# Nanobody mutations against integration host factor

The target is integration host factor from Collinsella.

Target sequence: MSDSANKLPALTDEQRRANLEKATAVRKERKALLDLVRQGSVTFEQASADPKYWRIPVVRLLIAVPGVGKTKATQLMAQAGIAPNRRVKGLGRRQRDYIIAHLPGFKD

Starting nanobody, numbered sequentially rather than by an antibody scheme: QVQLQESGGGLVQAGGSLRLSCAASGTTLSDYVVGWYRQAPGKERELVASIKPDGFTGYADSVKGRFTISRDNAKNTVYLQMNSLKPEDTAVYYCAVDDPADDDDDDDYDYWGQGTQVTVSS

Predicted structure:
């Protein structure tokens, strides 16, 4: 409600409920997609090529990769020249290839 | 002002092919992530295929190997070649553009076309 909103309108209860339901559905979908990565069922290479993952922040996808924590994810992004809030849809081919080449287990 | 116009839909027998076109005015499509979506009656709109500004493409599992997204920069047009069509591909198909640098949390696309109907008879 703060600085990110240009106005503070009086939302109806219906509007507020609809906004919350949409946000919850998006969060659930992203969690399910990331769980596949955490389980090792989907690699970073596969996920980054799948448009279902393209709206997920790169940092969150990286942290889901087994063996990659927040420190490694942040370091890889800085080394590849990826903005901290970049989503997968905004990854260039060179940036994607850099990450793939520097992840644990690259040569499966 | 950005406008997207889909065309190329129609009625086709199962196993047939169609090519959809998404032509744009007021913007350069090669600067955006361009996606094809479809919505069948009573179902939610679903992503079919997308192409990034650098040409990288992605597909829904249900259409991989049958559908191909491509872009003609000279015509400012994105295509969806649909082969081996099935009755379950019946839907209204929409193109949409999304800013690759957008970092907000919503799922809203910047612009949508009006849609083109594809009907696949058995």
């Amino acid at each position: 409600m703060s600085d990110s909103a240009n106005k503070l309108p009086a939302l109806t209860d219906e509007q507020r409920r609809a906004n919350l339901e949409k946000a919850t559905a998006v969060r659930k979908e992203r969690k399910a997609l990331l769980d596949l990565v955490r389980q090792g069922s989907v690699t970073f290479e596969q996920a980054s090529a799948d448009p279902k993952y393209w709206r997920i922040p790169v940092v969150r996808l990286l942290i889901a990769v087994p063996g990659v924590g927040k420190t490694k994810a942040t370091q890889l992004m800085a080394q590849a020249g990826i903005a901290p809030n970049r989503r997968v849809k905004g990854l260039g081919r060179r940036q994607r290839d850099y990450i793939i080449a520097h992840l644990p287990g690259f040569k499966d | 002002q950005v406008q997207l116009q889909e065309s190329g839909g129609g009625l086709v027998q199962a196993g047939g092919s169609l090519r959809l076109s998404c032509a744009a005015s007021g913007t350069t499509l090669s600067d955006y992530v361009v996606g094809w979506y479809r919505q069948a009656p009573g179902k939610e709109r679903e992503l079919v295929a997308s192409i990034k500004p650098d040409g990288f493409t992605g597909y829904a599992d249900s259409v991989k190997g049958r559908f191909t997204i491509s872009r003609d920069n000279a015509k400012n047009t994105v295509y969806l070649q649909m082969n081996s069509l099935k009755p379950e591909d019946t839907a209204v198909y929409y193109c949409a553009v999304d800013d690759p640098a957008d970092d907000d949390d919503d799922d809203d696309y910047d612009y949508w076309g009006q849609g083109t109907q594809v009907t696949v008879s058995s």

Every structure and change in binding described here is a prediction, not a measurement.

1. Asp102Asn, in CDR3, leaves predicted binding essentially unchanged. The aspartate only grazes target Arg87 and Lys89, while the neutral asparagine makes a backbone hydrogen bond to Lys89. Binder Ser50 also gains packing on target Pro51, and binder Asp103 a salt bridge with target Arg86. These contacts bring no clear benefit, so the starting design remains the running best.

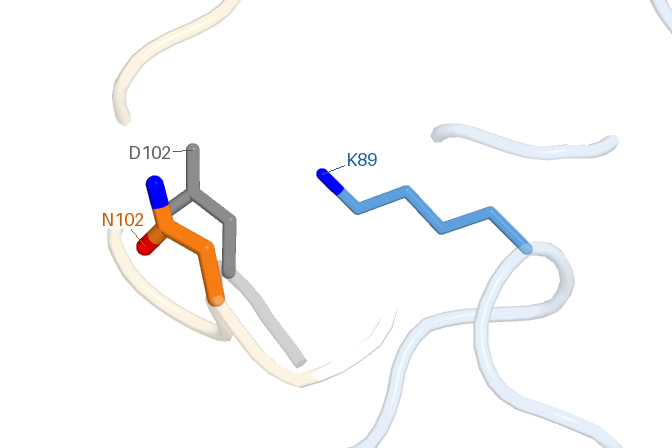
Asp102Asn beside target Lys89, with the old side chain in gray, the new one in orange and the target in blue. Here and below, any dashes link polar atoms that lie close in one sampled model; only those that persist from model to model count as bonds in the text.

2. Asp107Ser, in CDR3, also makes little difference to predicted affinity and is not kept. The aspartate forms a salt bridge with target Arg55 but lies near the like charge of target Glu29. Serine has a backbone hydrogen bond to that arginine, while binder Asp106 loses its own. Removing an attraction and a repulsion together may roughly cancel out.

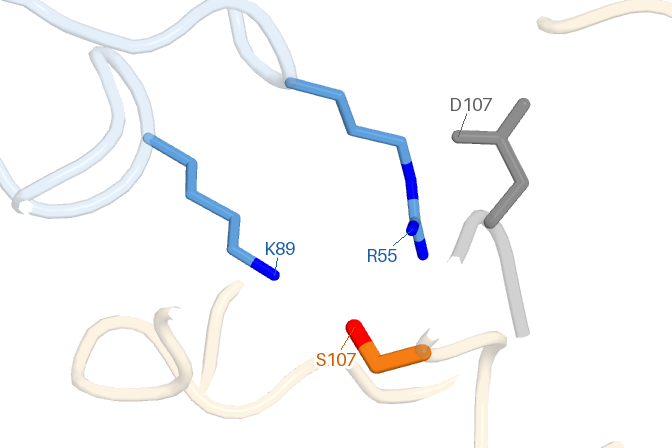
Asp107Ser with target Arg55 and Lys89, the old binder laid onto the new pose.

3. Pro100Trp, in CDR3, is predicted to weaken binding greatly and is dropped. The proline has only marginal contact with target Arg86, Lys89 and Gly90, and the tryptophan design cannot be placed reliably on the target. Proline may hold the loop in a useful shape, or the large indole may not fit.

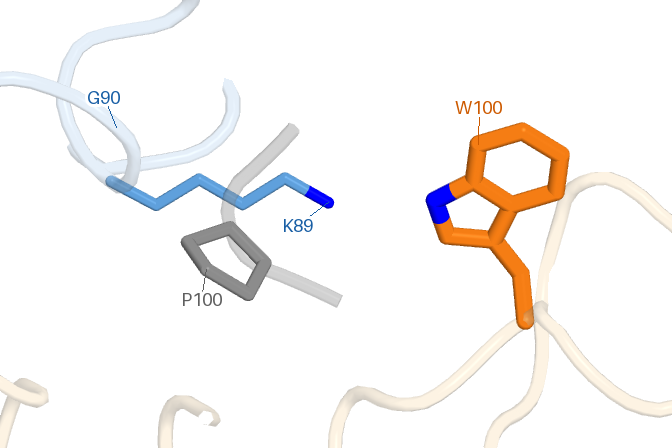
Pro100Trp laid onto the earlier design's pose, with target Lys89 and Gly90.

4. With Phe56Gly, in CDR2, predicted binding is sharply reduced. The phenylalanine lies against target Ala49, Trp54 and Arg96, and without it no dependable binding arrangement emerges. Glycine removes the ring and loosens the backbone, probably leaving this largely helical patch uncovered. Phe56 stays.

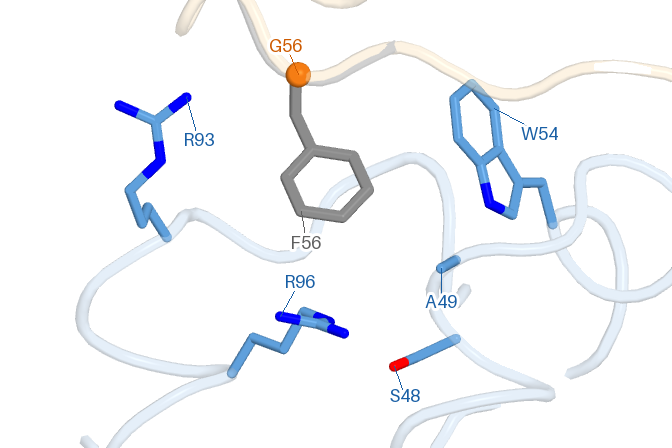
Phe56Gly laid onto the earlier design's pose, with target Ala49, Trp54, Arg93 and Arg96.

5. The Phe56Tyr design is predicted to bind far more weakly and is set aside. Tyrosine retains the ring that meets target Ala49, Trp54 and Arg96, yet the complex can no longer be modelled with confidence. The site may lack room or a hydrogen-bond partner for the added hydroxyl.

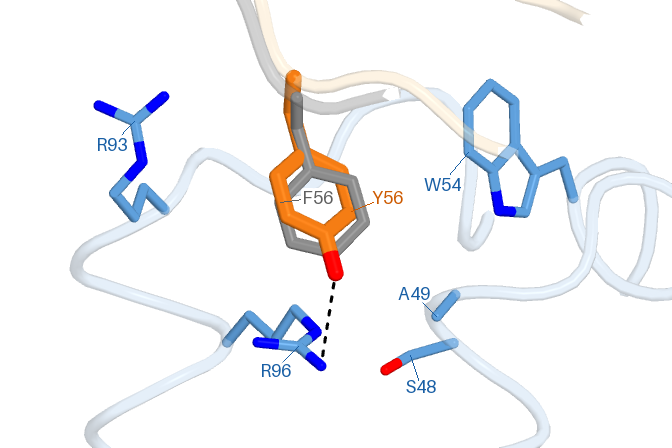
Phe56Tyr among target Ser48, Ala49, Trp54, Arg93 and Arg96.

6. Asp110Leu, in CDR3, is predicted to strengthen binding and becomes part of the running best. Neither residue is in steady contact with the target, but binder Asp102 gains a salt bridge with target Lys89. The effect is presumably indirect: removing one charge from a loop crowded with aspartates may ease internal repulsion and change how it lies.

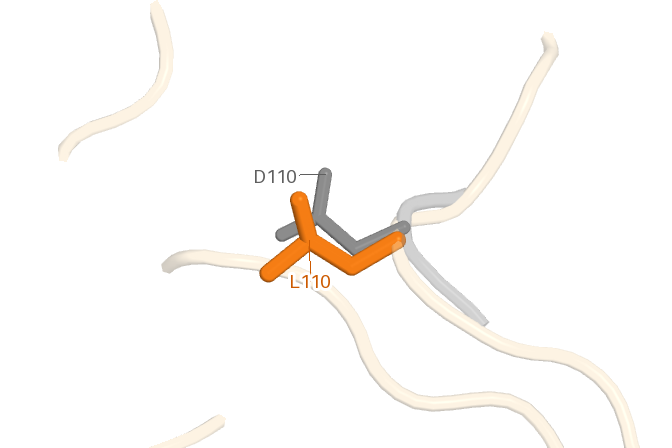
Asp110Leu, the old binder laid onto the new pose, with no target residue close enough to draw.

7. Tyr111His, at the end of CDR3, lowers predicted affinity and is not carried forward. Neither side chain consistently reaches the target. Binder Leu110 gains packing on target Arg55, but binder Phe56 loses its packing on target Arg96. The salt bridge from binder Asp102 to target Lys89 also goes, as does the backbone hydrogen bond from binder Asp103 to target Arg87. The tyrosine may support the loop in a way the smaller, more polar histidine cannot.

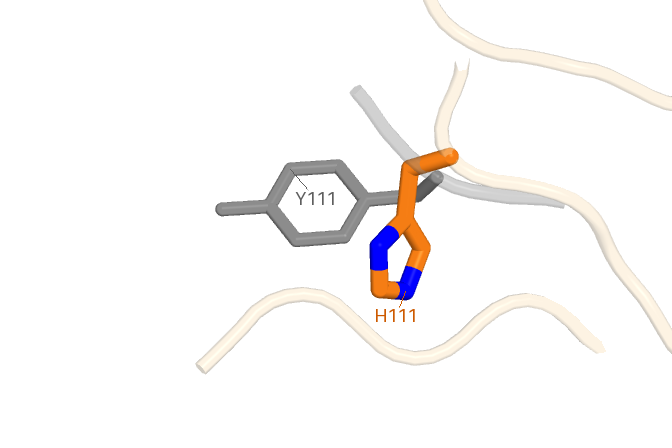
Tyr111His, the old binder laid onto the new pose, with no target residue near enough to show.

8. Thr57Ala/Asp102Asn/Asp108Pro improves predicted binding, and all three mutations join the running best. In CDR2, residue 57 only brushes target Trp54 before and after. In CDR3, residue 102 trades its salt bridge with target Lys89 for a backbone hydrogen bond. Residue 108, by now only grazing target Arg55, also grazes target Asn19 as proline. The binder shifts, bringing its Val2 and Val97 against target Pro9 and Leu8, respectively, and its Tyr32 into a hydrogen bond with the backbone of target Asn6. Binder Asp106 loses its backbone hydrogen bond to target Arg55. Lower charge or a stiffer loop could help, but no single mutation can be credited, and Asp102Asn alone is neutral in the starting design.

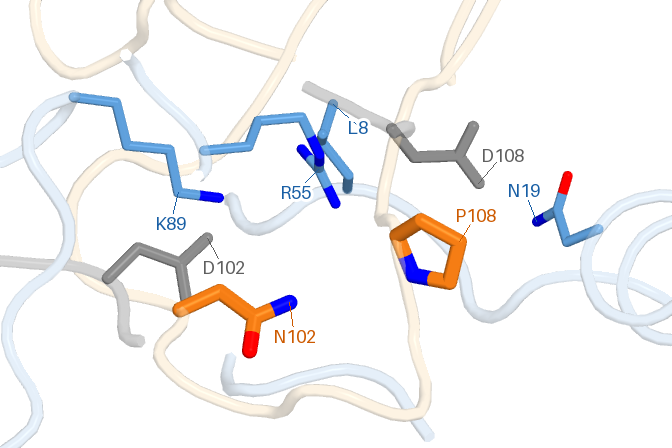
Asp102Asn and Asp108Pro with target Leu8, Asn19, Arg55 and Lys89.

9. Predicted affinity is much lower for Lys52His/Pro108Ser/Tyr109Ala, which yields no reliable pose and is dropped. In the running best, binder Lys52 in CDR2 rests against target Trp54 and Lys89 and hydrogen-bonds to the backbone of target Val88 and Leu91. In CDR3, Pro108 has little contact and Tyr109 leans on target Leu11. Histidine probably cannot match lysine's reach to those backbone carbonyls, although either CDR3 mutation may contribute to the loss.

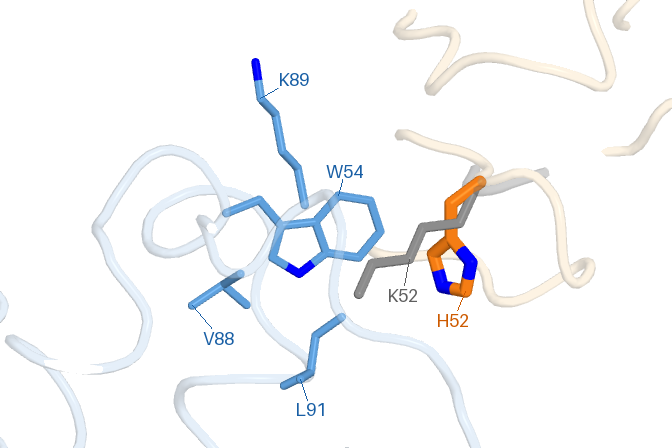
Lys52His laid onto the earlier design's pose, with target Trp54, Val88, Lys89 and Leu91.

10. The Tyr109Ile design is predicted to bind more tightly and becomes the running best. The tyrosine's packing on target Leu11 disappears, and isoleucine only skims target Arg55. The pose shifts again, and binder Val2, Tyr32 and Ser50 lose their respective contacts with target Pro9, Asn6 and Pro51. Binder Asp107 gains a salt bridge with target Arg87. The smaller side chain may let CDR3 settle against the target's basic loop, and the contacts near the target's N-terminus appear dispensable.

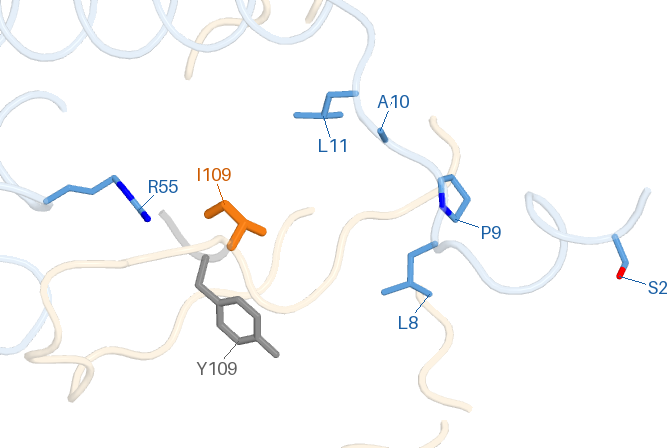
Tyr109Ile with target Leu8, Pro9, Ala10, Leu11 and Arg55.

11. Ala101Tyr, in CDR3, raises predicted affinity and is carried forward. Alanine hardly reaches target Arg86, whereas tyrosine lies against both Arg86 and Gly90. Binder Pro100 gains a backbone-to-backbone hydrogen bond with target Gly90, and binder Asp103 a salt bridge with target Arg86. A flat ring suits the long arginine side chain and exposed glycine backbone, and it may steady the neighbouring polar contacts.

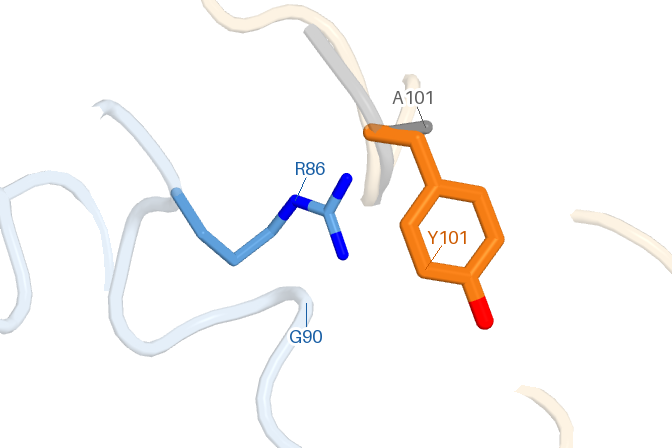
Ala101Tyr beside target Arg86 and Gly90.

12. With Ile109Asp, predicted binding is about unchanged, and Ile109 stays. Like isoleucine, aspartate only skims target Arg55, and it adds faint contact with target Leu11 and Asn19. Binder Leu47 gains packing on target Lys52, and binder Asn102 and Asp104 exchange backbone hydrogen bonds to target Arg87 for hydrogen bonds to target Lys89 and Asn85, respectively. The bond between binder Pro100 and target Gly90 is lost. The gains and losses seem to balance.

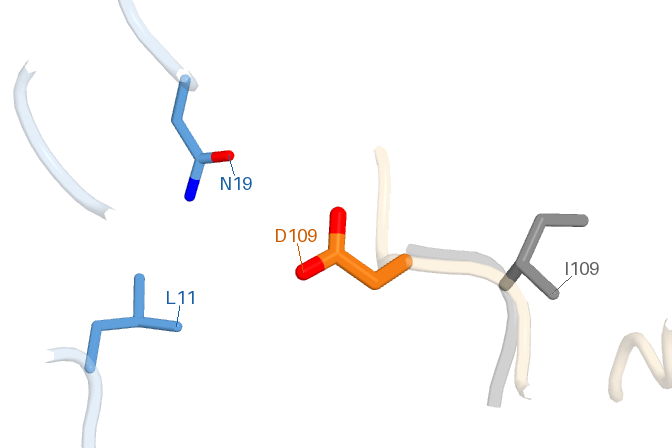
Ile109Asp with target Leu11 and Asn19, the old binder laid onto the new pose.

13. Asp107Glu is predicted to weaken binding and is not kept. By now the aspartate forms salt bridges with target Arg55, Arg87 and Lys89, along with a backbone hydrogen bond to Arg55 and packing on Arg87. Glutamate holds no steady contact. Binder Asp105 gains salt bridges with target Arg30 and Arg87, and a backbone hydrogen bond to target Arg87 passes from binder Asn102 to Asp103, which loses its contacts with target Asn85 and Arg86. Since the charge is the same, the extra methylene probably spoils the fit within this basic cluster.

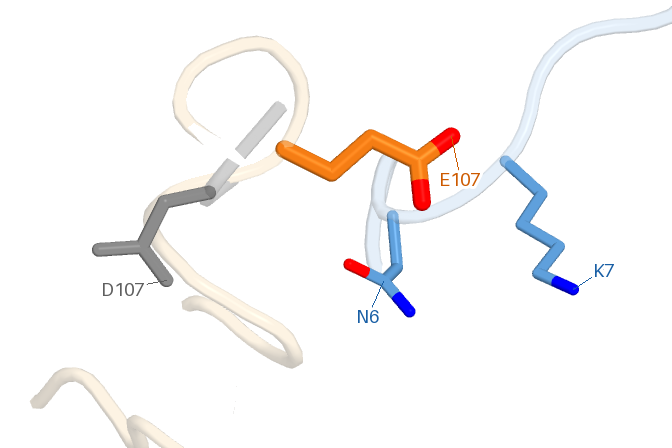
Asp107Glu with target Asn6 and Lys7, the old binder laid onto the new pose.

14. Phe56Pro greatly reduces predicted binding, leaving the running best as it is. The phenylalanine now covers target Ala49, Trp54, Arg93 and Arg96, while proline retains only a glancing contact with Trp54. Lost packing is the likely cause, and proline's constrained backbone may also distort CDR2.

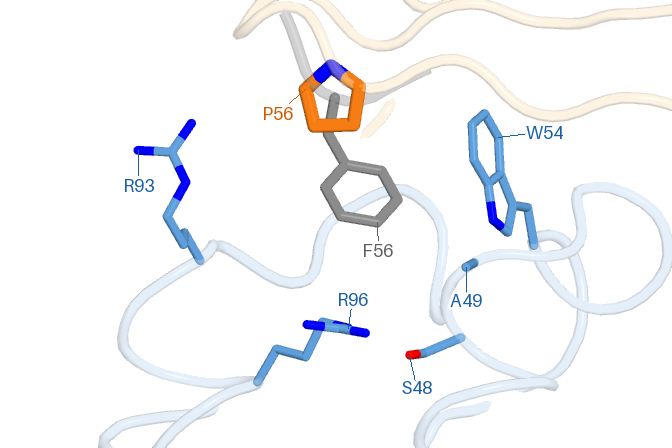
Phe56Pro with target Ser48, Ala49, Trp54, Arg93 and Arg96.

15. Phe56Ile gives far lower predicted affinity and is also dropped. Isoleucine still meets target Ala49 and Arg96 but no longer packs against Trp54 or Arg93. Binder Lys52 loses its hydrogen bond to the backbone of target Val88, and binder Asp107 its packing on target Arg87. A backbone hydrogen bond from binder Asp54 to target Arg93 and a salt bridge from binder Asp105 to target Arg87 appear but do not compensate. Hydrophobicity alone seems insufficient: together with the glycine, tyrosine and proline results, this suggests a close fit to an unsubstituted phenyl ring.

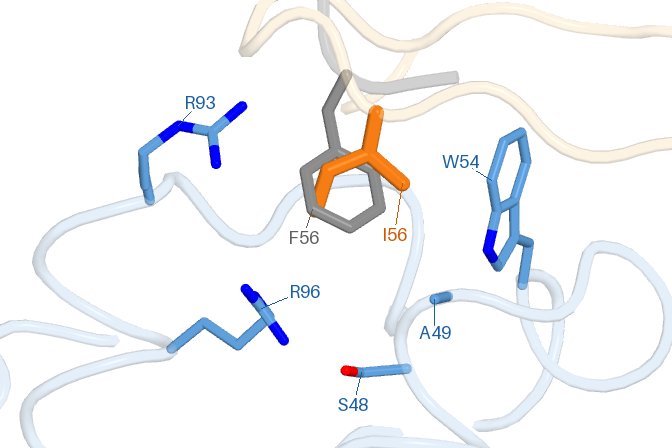
Phe56Ile with target Ser48, Ala49, Trp54, Arg93 and Arg96.

16. The Phe56Ile/Tyr101Leu/Asp104Gln design is predicted to bind much more weakly and is not kept. Binder Ile56 only grazes target Trp54, Arg93 and Arg96. In CDR3, Leu101 keeps the packing on target Arg86 but not Gly90, and Gln104 keeps the backbone hydrogen bond to target Arg87. The surrounding contacts change as in design 15, and binder Asn102 also loses its backbone hydrogen bond to target Arg87. Phe56Ile alone causes a large predicted loss and could account for this one, so the effects of the other two mutations are unresolved.

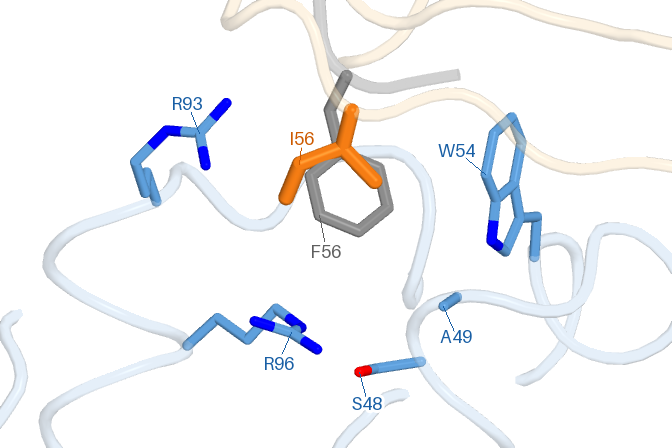
The Phe56Ile mutation of design 16 with target Ala49, Trp54, Arg93 and Arg96.

The best design overall is design 11, which carries Thr57Ala/Ala101Tyr/Asp102Asn/Asp108Pro/Tyr109Ile/Asp110Leu. It is predicted to bind far more tightly than the starting nanobody, and its interface is modelled with confidence.

Final sequence: QVQLQESGGGLVQAGGSLRLSCAASGTTLSDYVVGWYRQAPGKERELVASIKPDGFAGYADSVKGRFTISRDNAKNTVYLQMNSLKPEDTAVYYCAVDDPYNDDDDDPILYWGQGTQVTVSS

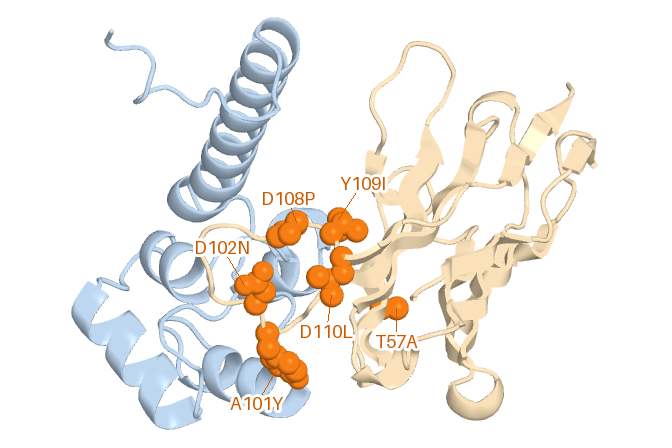
The whole final complex, with the target in pale blue, the binder in pale orange and side chains that differ from the start as orange spheres.

Against this target, the predictions favor close packing around target Trp54 combined with well-placed acidic side chains. In CDR2, they favor phenylalanine at position 56, covering target Ala49, Trp54, Arg93 and Arg96. Binder Val33, Ser50 and Lys52 also surround the tryptophan. The lysine's reach to the target backbone looks valuable, though it is never mutated alone.

In CDR3, the predictions favor proline at 100, tyrosine at 101 against target Arg86 and Gly90, and a short acidic side chain at 107 among target Arg55, Arg87 and Lys89. Binder Asp98 and Asp103 supply further salt bridges. Negative charge is not needed throughout the loop: leucine is preferred to aspartate at 110, and position 109 accepts isoleucine or aspartate about equally.

The binder changes they disfavor are replacing Phe56, even with tyrosine, putting tryptophan at 100, lengthening Asp107 to glutamate, and exchanging Tyr111 for histidine, even though that residue has no steady contact with the target.